Side-chain recognition between an antibody Fv and a putative quinol monooxygenase

The starting design was an antibody Fv set against a largely helical face of a putative quinol monooxygenase from Maridesulfovibrio sp. All structures and changes in binding described here were computed, and none was measured.

Target: MTARIKAKSGCVDELRARLEKSVGGCAGQEGLLIYYLHQDKDDPALFMVYGHFSSEASYRMHMDSELLRKTYDDIVGLVESLPEVKFWTMLEKTGV

Starting design: VH: EVQLVESGGGLVQPGGSLRLSCAASGFTDKHPPMNWVRQAPGKGLEWVSYINSLWGITYYADSVKGRFTISRDNAKNSLYLQMNSLRAEDTAVYYCARNGRYRVNGGEYFTIEYWGQGTLVTVSS VL: DIVMTQSPLSLPVTPGEPASISCRSSQSLRTEYGIDLLDWYLQKPGQSPQLLIYLASNRLSGVPDRFSGSGSGTDFTLKISRVEAEDVGVYYCMQHEDLYTFGQGTRLEIK

Folding the sequences together gives this model.
Amino acid sequence: MTARIKAKSGCVDELRARLEKSVGGCAGQEGLLIYYLHQDKDDPALFMVYGHFSSEASYRMHMDSELLRKTYDDIVGLVESLPEVKFWTMLEKTGV
Amino acid sequence: EVQLVESGGGLVQPGGSLRLSCAASGFTDKHPPMNWVRQAPGKGLEWVSYINSLWGITYYADSVKGRFTISRDNAKNSLYLQMNSLRAEDTAVYYCARNGRYRVNGGEYFTIEYWGQGTLVTVSS
Amino acid sequence: DIVMTQSPLSLPVTPGEPASISCRSSQSLRTEYGIDLLDWYLQKPGQSPQLLIYLASNRLSGVPDRFSGSGSGTDFTLKISRVEAEDVGVYYCMQHEDLYTFGQGTRLEIK
Repeated sequence: MTARIKAKSGCVDELRARLEKSVGGCAGQEGLLIYYLHQDKDDPALFMVYGHFSSEASYRMHMDSELLRKTYDDIVGLVESLPEVKFWTMLEKTGV
Repeated sequence: EVQLVESGGGLVQPGGSLRLSCAASGFTDKHPPMNWVRQAPGKGLEWVSYINSLWGITYYADSVKGRFTISRDNAKNSLYLQMNSLRAEDTAVYYCARNGRYRVNGGEYFTIEYWGQGTLVTVSS
Repeated sequence: DIVMTQSPLSLPVTPGEPASISCRSSQSLRTEYGIDLLDWYLQKPGQSPQLLIYLASNRLSGVPDRFSGSGSGTDFTLKISRVEAEDVGVYYCMQHEDLYTFGQGTRLEIK
């Protein structure tokens, strides 16, 4: 899963702080294998979350969780639109 | 005290469009995931579409992809199904359905728990 | 695509006797934390479906204790220890490991 998030003008620093807190708060959540926050190197208002879930059900449960409901409340006024989400099939991986 | 009320069903010709609505009331858990489930006359249950609580994430059964659009208005506690390019095989009672939340072993789980009474859609020439 | 298969599809039962309904999935419904994403519903004649059992074996509040769910992974069973007239209807299993899929239904009738 990838989620693209664009900050409103003047909201970059606050959005980044809220997203960092949200991602950190997801530690140990069931079925969440990878959850990495990125900022675009050229556009500081553009963020991307890379997520890897154990199943489609674990993704649905994550997105409806109380933590993600709080994240919505924290960021909905700071973003141009709701995150643009894409799903991927992992074909190969390397590393540890 | 929990109530789901569907409306907007009726008779429509093939190729036509129809918009279903569902009004929700009495909920203590705000903005759960919601679904549309249909049942053709004399047939079993078929899941149609899902929308999550807040993030606008939607899923569709293959049989309706590209023709149906689920949406919600959380301020009005309402769920909608826009149905386009209707076919005879879309004839069914359409149920508005709401997920319940269950906490098991520190995890949050959701299942379809609450159902409306249904609204009949008939697609016939 | 997960296929859900119920048996039997028709179940005539004498009142007071037990009933057993089988549900089998084409793929495991068990999460890595040991929770089975399978639910059981009853649709009484002329009514909307109602949830009976969630997550394979958990009885919803208000459901009589004569109903029980068991099984794991791919094979699940709903049991009614003593069938009553009010239990007449169609029973559905539903998986929610990969979106939602209902079984074909099992019609329980009093003979």

Numbering is sequential along each chain. Antibody residues are marked heavy or light, and unmarked residues belong to the target.

Heavy Trp55, in CDR-H2, lay against a hydrophobic patch that included Met63, Leu68, Tyr72 and Pro83, flanked by heavy Leu54 and heavy Ile57. CDR-H1 met Arg69, CDR-H3 covered Met61 and Asp64 through Glu66, and the light chain reached Glu30, Glu56, Ala57 and Arg60. Each step was compared with the template, the best design up to that point.

Step 1. Heavy Asp29Gln + heavy Ser53Asn + light His96Trp left predicted affinity about the same. Heavy Gln29 gave up a salt bridge to Arg69, and heavy Asn53 lost the serine's hydrogen bonds to Asp64. Light Trp96 added packing against Met61, which may have offset these polar losses. The starting design remained the template.

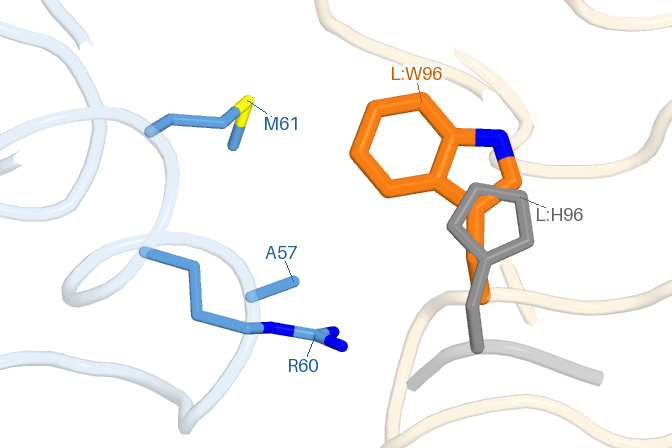
Light His96Trp beside Ala57, Arg60 and Met61, with the old side chain in gray, the new one in orange and target residues in blue. Dashes in these pictures mark polar contacts in a single prediction; a bond that most other predictions lack is treated as absent in the text.

Step 2. The predicted effect of heavy Arg101His + heavy Glu108Asn + light Asp98His was neutral. The CDR-H3 substitutions removed hydrogen bonds to the backbone of Asp64 and Glu66, but also like-charge pairings with Arg69 and Glu66. Light His98 replaced an acid near Glu56 with a hydrogen-bonding partner. Relieved repulsion perhaps balanced the lost bonds, and the template stood.

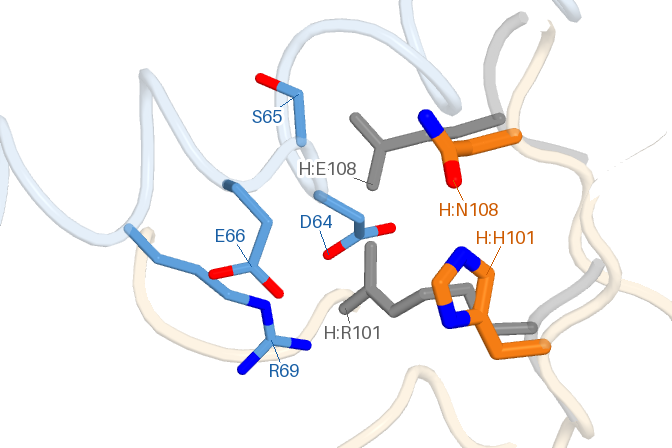
Heavy Glu108Asn and heavy Arg101His with Asp64, Ser65, Glu66 and Arg69.

Step 3. Heavy Gly107Asn + light Tyr33Phe made no appreciable difference to predicted affinity. Heavy Asn107 only grazed Glu30. Light Phe33 rested on that glutamate as the tyrosine had and added a backbone hydrogen bond, so the hydroxyl appeared dispensable. Neither substitution was kept.

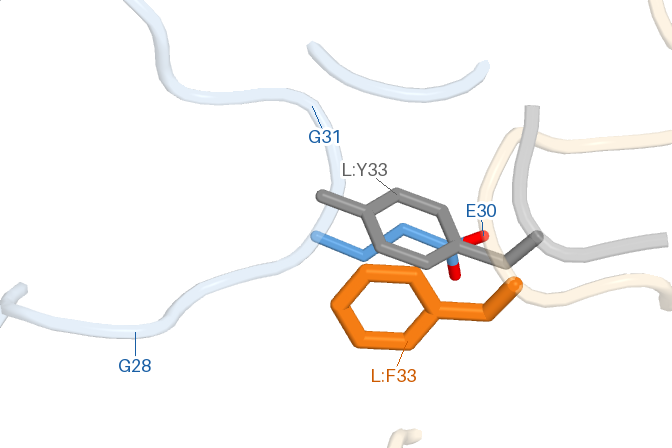
Light Tyr33Phe near Gly28, Glu30 and Gly31.

Step 4. Predicted affinity fell with heavy Ile57Val + heavy Gly107Asn + heavy Glu108Lys, and the set was discarded. Heavy Ile57 had packed against Tyr59 and Met63, while heavy Glu108 had bonded to the Glu66 backbone. A lysine near Glu66 might seem complementary, but the variant could not be placed reliably on the target, leaving no contacts to explain the decline.

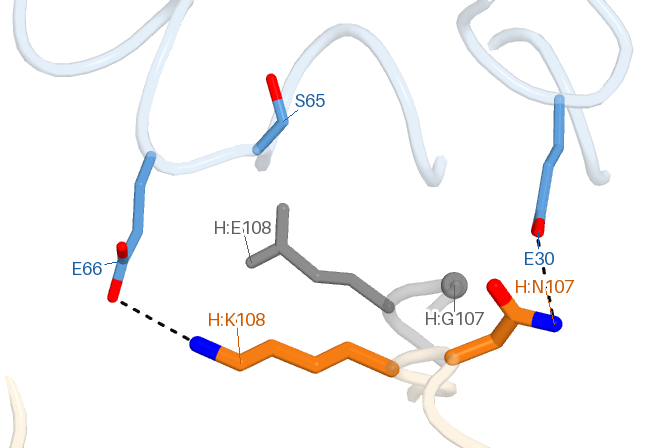
Heavy Glu108Lys and heavy Gly107Asn with Glu30, Ser65 and Glu66.

Step 5. Heavy Leu54Tyr + heavy Ile57Ser + light Leu99Gln was predicted to leave stability essentially unchanged, so the template stayed. Heavy Tyr54 preserved the packing on Arg69 and Tyr72, and light Gln99 still bonded to Glu56 through its backbone, which requires no particular side chain. Heavy Ser57 lost Met63 and hardly reached Tyr59, and hydrogen bonds to Arg69 and Asp64 disappeared elsewhere. Why these losses were tolerated was unclear.

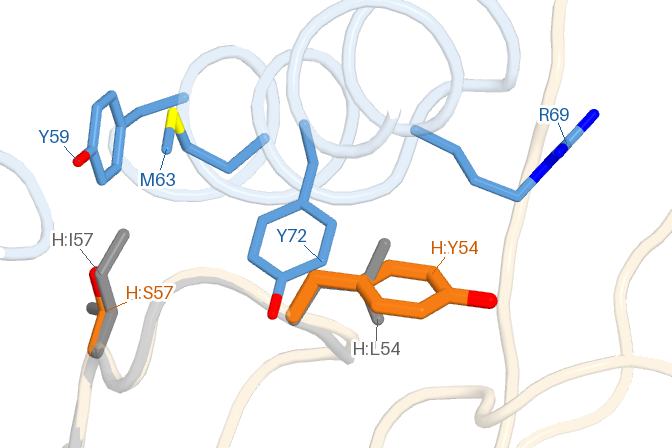
Heavy Leu54Tyr and heavy Ile57Ser with the target's Tyr59, Met63, Arg69 and Tyr72.

Step 6. With heavy His31Asp + light Tyr33Lys, predicted affinity rose, and the pair entered the template. Light Lys33 kept the packing on Glu30 and gained a backbone hydrogen bond to it. Phenylalanine had made that bond without benefit, so charge was a likelier explanation: lysine now lay by Glu30 and aspartate by Arg69, although neither formed a salt bridge. Heavy Asp31 in fact lost the histidine's backbone bond to Arg69, and heavy Ser53 let go of Asp64.

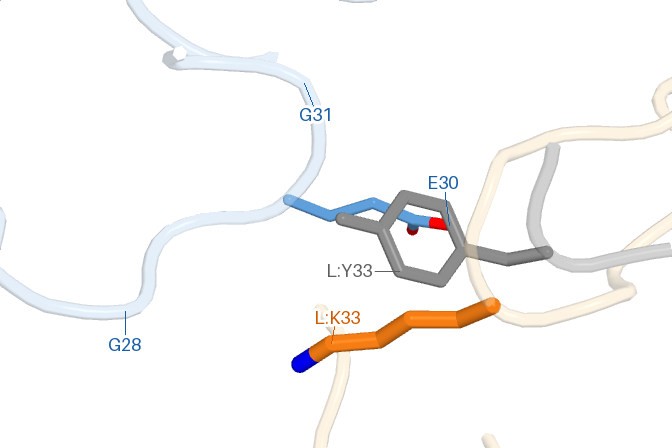
Light Tyr33Lys beside Gly28, Glu30 and Gly31.

Step 7. Heavy Lys30Arg + heavy Tyr50Gln + light Asp98Glu was predicted to stabilize the complex, and all were carried forward. Heavy Lys30 had by now only brushed Arg69, whereas the arginine bonded to it through the backbone and formed a salt bridge with Asp73. Light Glu98 eased the close approach of like charges at Glu56. Together with new CDR-H2 packing on Phe87, these gains plausibly outweighed the crowding of two arginines and the loss of heavy Tyr50's contacts with Arg60 and Asp64.

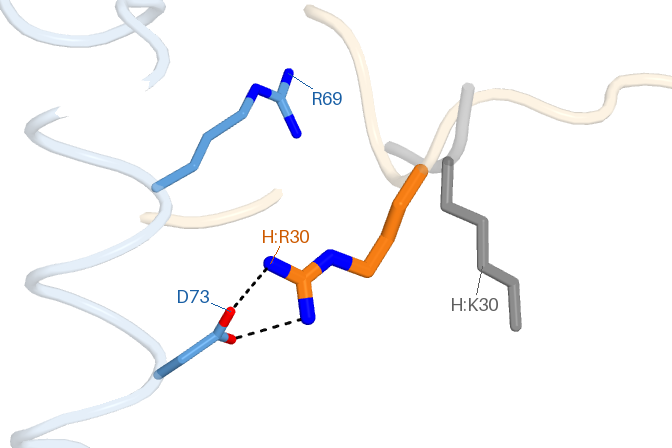
Heavy Lys30Arg with Arg69 and Asp73.

Step 8. For heavy Glu108His + light Lys33His the predicted effect was negative, and the template was retained. Heavy His108 abandoned the glutamate's packing on Ser65 and Glu66 and its bond to the Glu66 backbone. Light His33 still touched Glu30, but without the backbone bond or a full positive charge. Since heavy Asn108 had lost similar contacts in a neutral step, removal of the lysine may have mattered more.

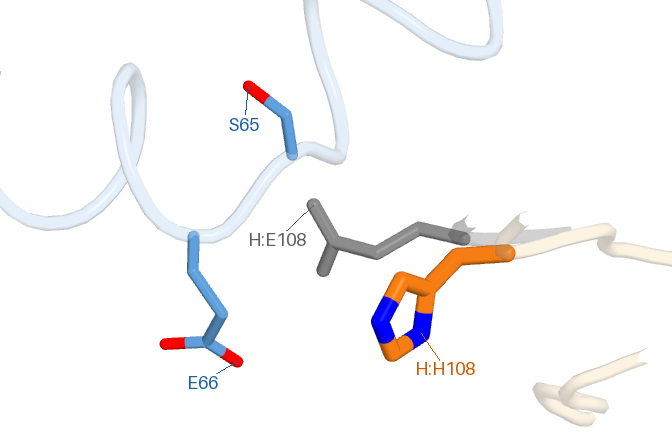
Heavy Glu108His with Ser65 and Glu66.

Step 9. Heavy Pro32Ile + heavy Tyr109Ile + heavy Phe110Tyr was predicted to destabilize the complex and was dropped. Heavy Ile109 still covered Met61 but had no hydroxyl to offer Glu30, while heavy Tyr110 traded packing on Met61 for a bond to the Asp64 backbone. Backbone bonds from CDR-H1 to Arg69 vanished, possibly because the proline had shaped that loop, and heavy Trp55 lost its bond to Met63.

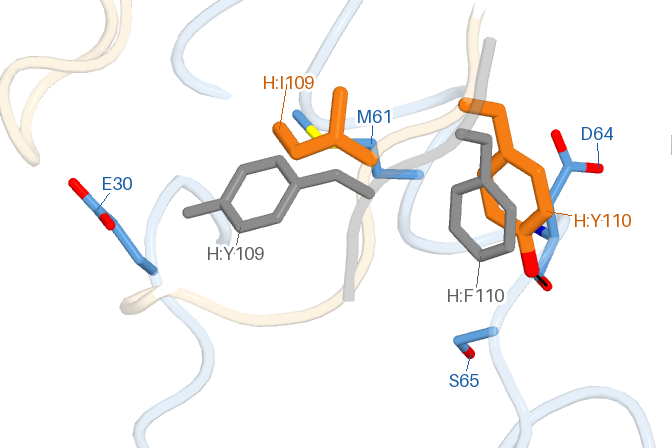
Heavy Phe110Tyr and heavy Tyr109Ile with Glu30, Met61, Asp64 and Ser65.

Step 10. Predicted affinity fell sharply with heavy Asn52Val + heavy Leu54Met + heavy Phe110Trp. Heavy Asn52 had hydrogen-bonded to Asp64, which a valine side chain cannot do. Heavy Met54 held Tyr72 but not Arg69, the bulkier heavy Trp110 lost Met61, and light Tyr100 lost its packing and hydrogen bond at Arg60. The damage was too widespread to assign to one substitution, and none was adopted.

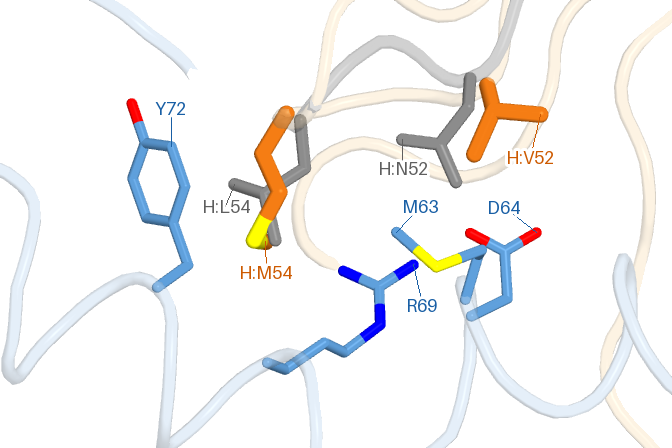
Heavy Leu54Met and heavy Asn52Val with Met63, Asp64, Arg69 and Tyr72.

Step 11. Heavy Arg30Gln + heavy Asn52Leu + heavy Arg103Val had a strongly negative predicted effect and was rejected. Heavy Gln30 kept the backbone bond to Arg69 but forfeited the Asp73 salt bridge, and heavy Val103 removed a positive charge near Glu66. Heavy Leu52 packed on Met63 instead of bonding to Asp64, while heavy Ile57 lost Met63. Both hydrophobic replacements of heavy Asn52 had thus accompanied large declines, suggesting that the nearby carboxylate preferred a polar neighbor.

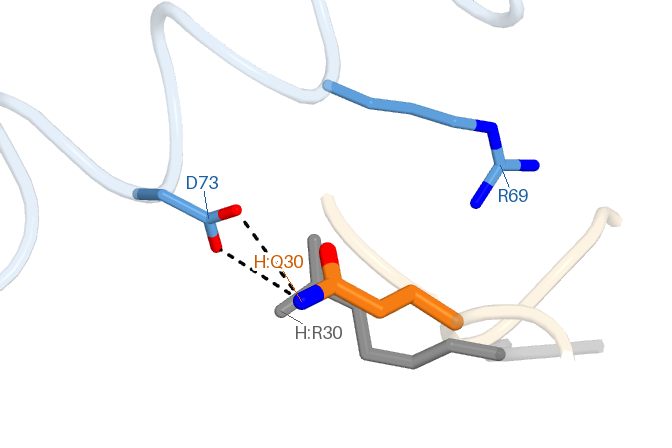
Heavy Arg30Gln with Arg69 and Asp73.

Step 12. The predicted effect of heavy Gln50Tyr + heavy Gly107Gln + light His96Trp was positive, making this variant the template. The restored heavy Tyr50 packed on Arg60, and light Trp96 spread its larger ring over Ala57 and Met61. Heavy Gln107 hydrogen-bonded to the backbone of Gly28 and Glu30, a reach that the shorter asparagine had not shown. Heavy Asp29 also regained its salt bridge to Arg69. The tryptophan had appeared in a neutral step, so it could not be credited alone. Heavy Asn52 lost its bond to Asp64, indicating that this bond itself was not essential.

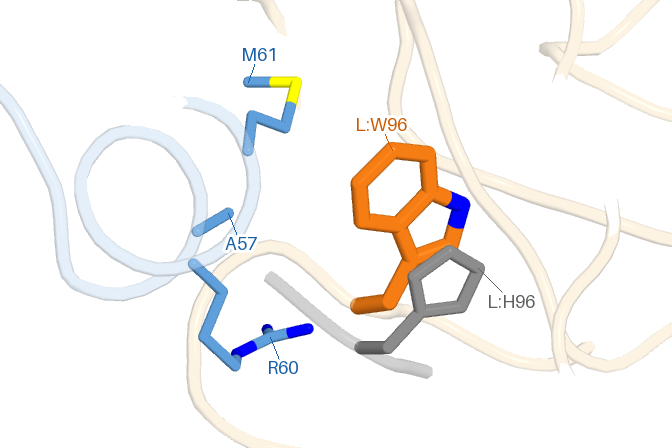
Light His96Trp with Ala57, Arg60 and Met61.

Step 13. Predicted affinity held steady with heavy Pro33Val + heavy Phe110Leu + light Tyr100Phe, and the template was unaltered. Both new heavy side chains still packed on Asp64, though the leucine missed Met61. Light Phe100 stayed against Arg60 without the tyrosine's hydrogen bond. A new salt bridge from heavy Arg101 to Asp64 may have compensated.

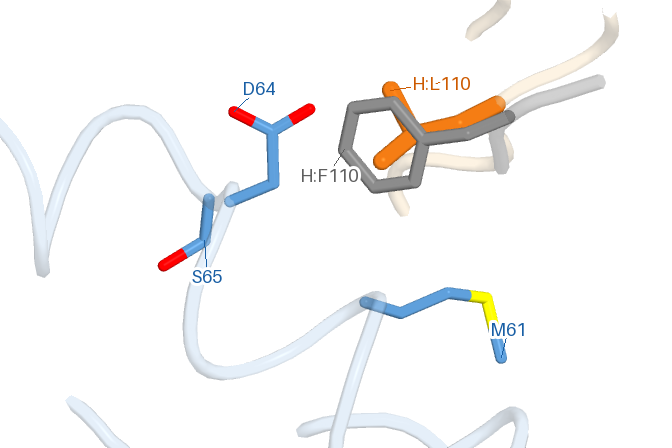
Heavy Phe110Leu with Met61, Asp64 and Ser65.

Step 14. Heavy Pro33Asp + heavy Tyr59Phe + light Tyr100Arg lowered predicted affinity and was not kept. Heavy Phe59 extended its packing from Arg60 to Glu56, Tyr59 and Phe87. However, heavy Asp33 put an acid beside Asp64, and light Arg100 put a base beside Arg60. Uncharged replacements at both positions had just been tolerated, which pointed to repulsion as the probable cause.

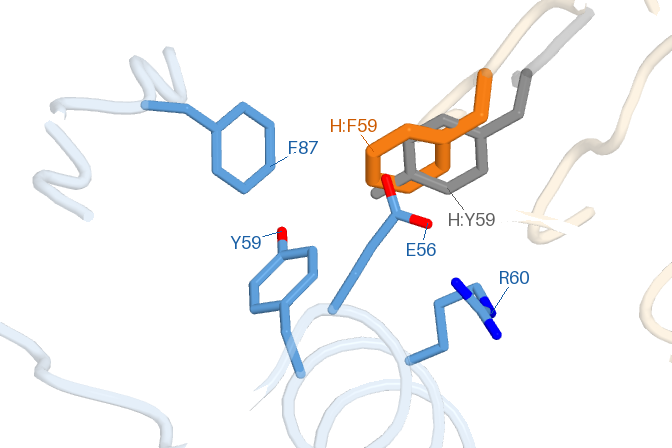
Heavy Tyr59Phe with the target's Glu56, Tyr59, Arg60 and Phe87.

Step 15. Heavy Tyr102His + light Glu97Trp + light Leu99Ser brought no clear predicted change and was not adopted. Heavy position 102 had no stable contact with either side chain. Light Trp97 and light Ser99 retained their backbone bonds to Ala57 and Glu56, respectively. New packing of the tryptophan on Ser55 perhaps balanced the bonds to Arg60 lost by light Ser99 and light Tyr100.

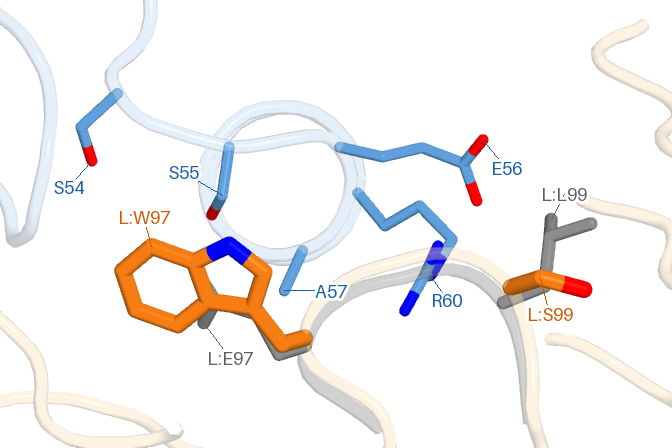
Light Glu97Trp and light Leu99Ser with Ser54, Ser55, Glu56, Ala57 and Arg60.

The best design was the template from step 12. It differed from the start by heavy Lys30Arg + heavy His31Asp + heavy Gly107Gln + light Tyr33Lys + light His96Trp + light Asp98Glu. Its predicted affinity was far higher, although the modelled interface was only moderately certain.

Final design: VH: EVQLVESGGGLVQPGGSLRLSCAASGFTDRDPPMNWVRQAPGKGLEWVSYINSLWGITYYADSVKGRFTISRDNAKNSLYLQMNSLRAEDTAVYYCARNGRYRVNGQEYFTIEYWGQGTLVTVSS VL: DIVMTQSPLSLPVTPGEPASISCRSSQSLRTEKGIDLLDWYLQKPGQSPQLLIYLASNRLSGVPDRFSGSGSGTDFTLKISRVEAEDVGVYYCMQWEELYTFGQGTRLEIK

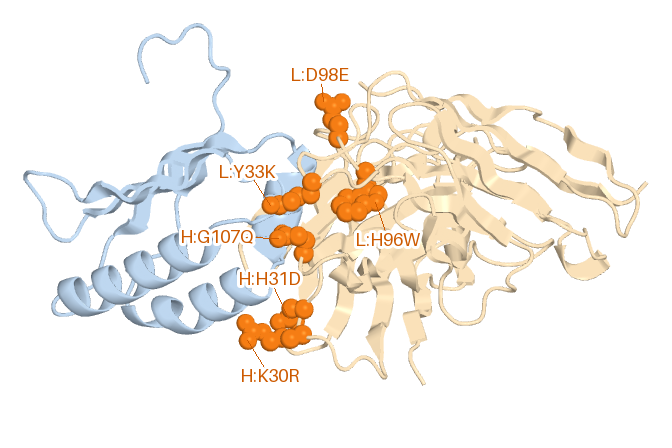
The whole final complex, with the target in pale blue, the binder in pale orange and side chains that differ from the start as orange spheres.

The predictions favored a hydrophobic center with matched polar edges, though every preference was inferred from grouped substitutions. Heavy Trp55, never varied, occupied the Met63 and Tyr72 patch beside heavy Leu54 and heavy Ile57. Aromatic rings suited Arg60 and Met61, at heavy positions 50, 109 and 110 and light positions 96 and 100. At the edges, the favored residues were heavy Asp29 for Arg69, heavy Arg30 for Asp73, and light Lys33 and heavy Gln107 for the Glu30 loop. Light positions 97 and 99 bound mainly through the backbone and tolerated varied side chains. The changes to avoid, by the same predictions, were hydrophobic residues at heavy 52, new like charges against Asp64 or Arg60, and, more tentatively, lysine or histidine at heavy 108 and larger rings at heavy 110.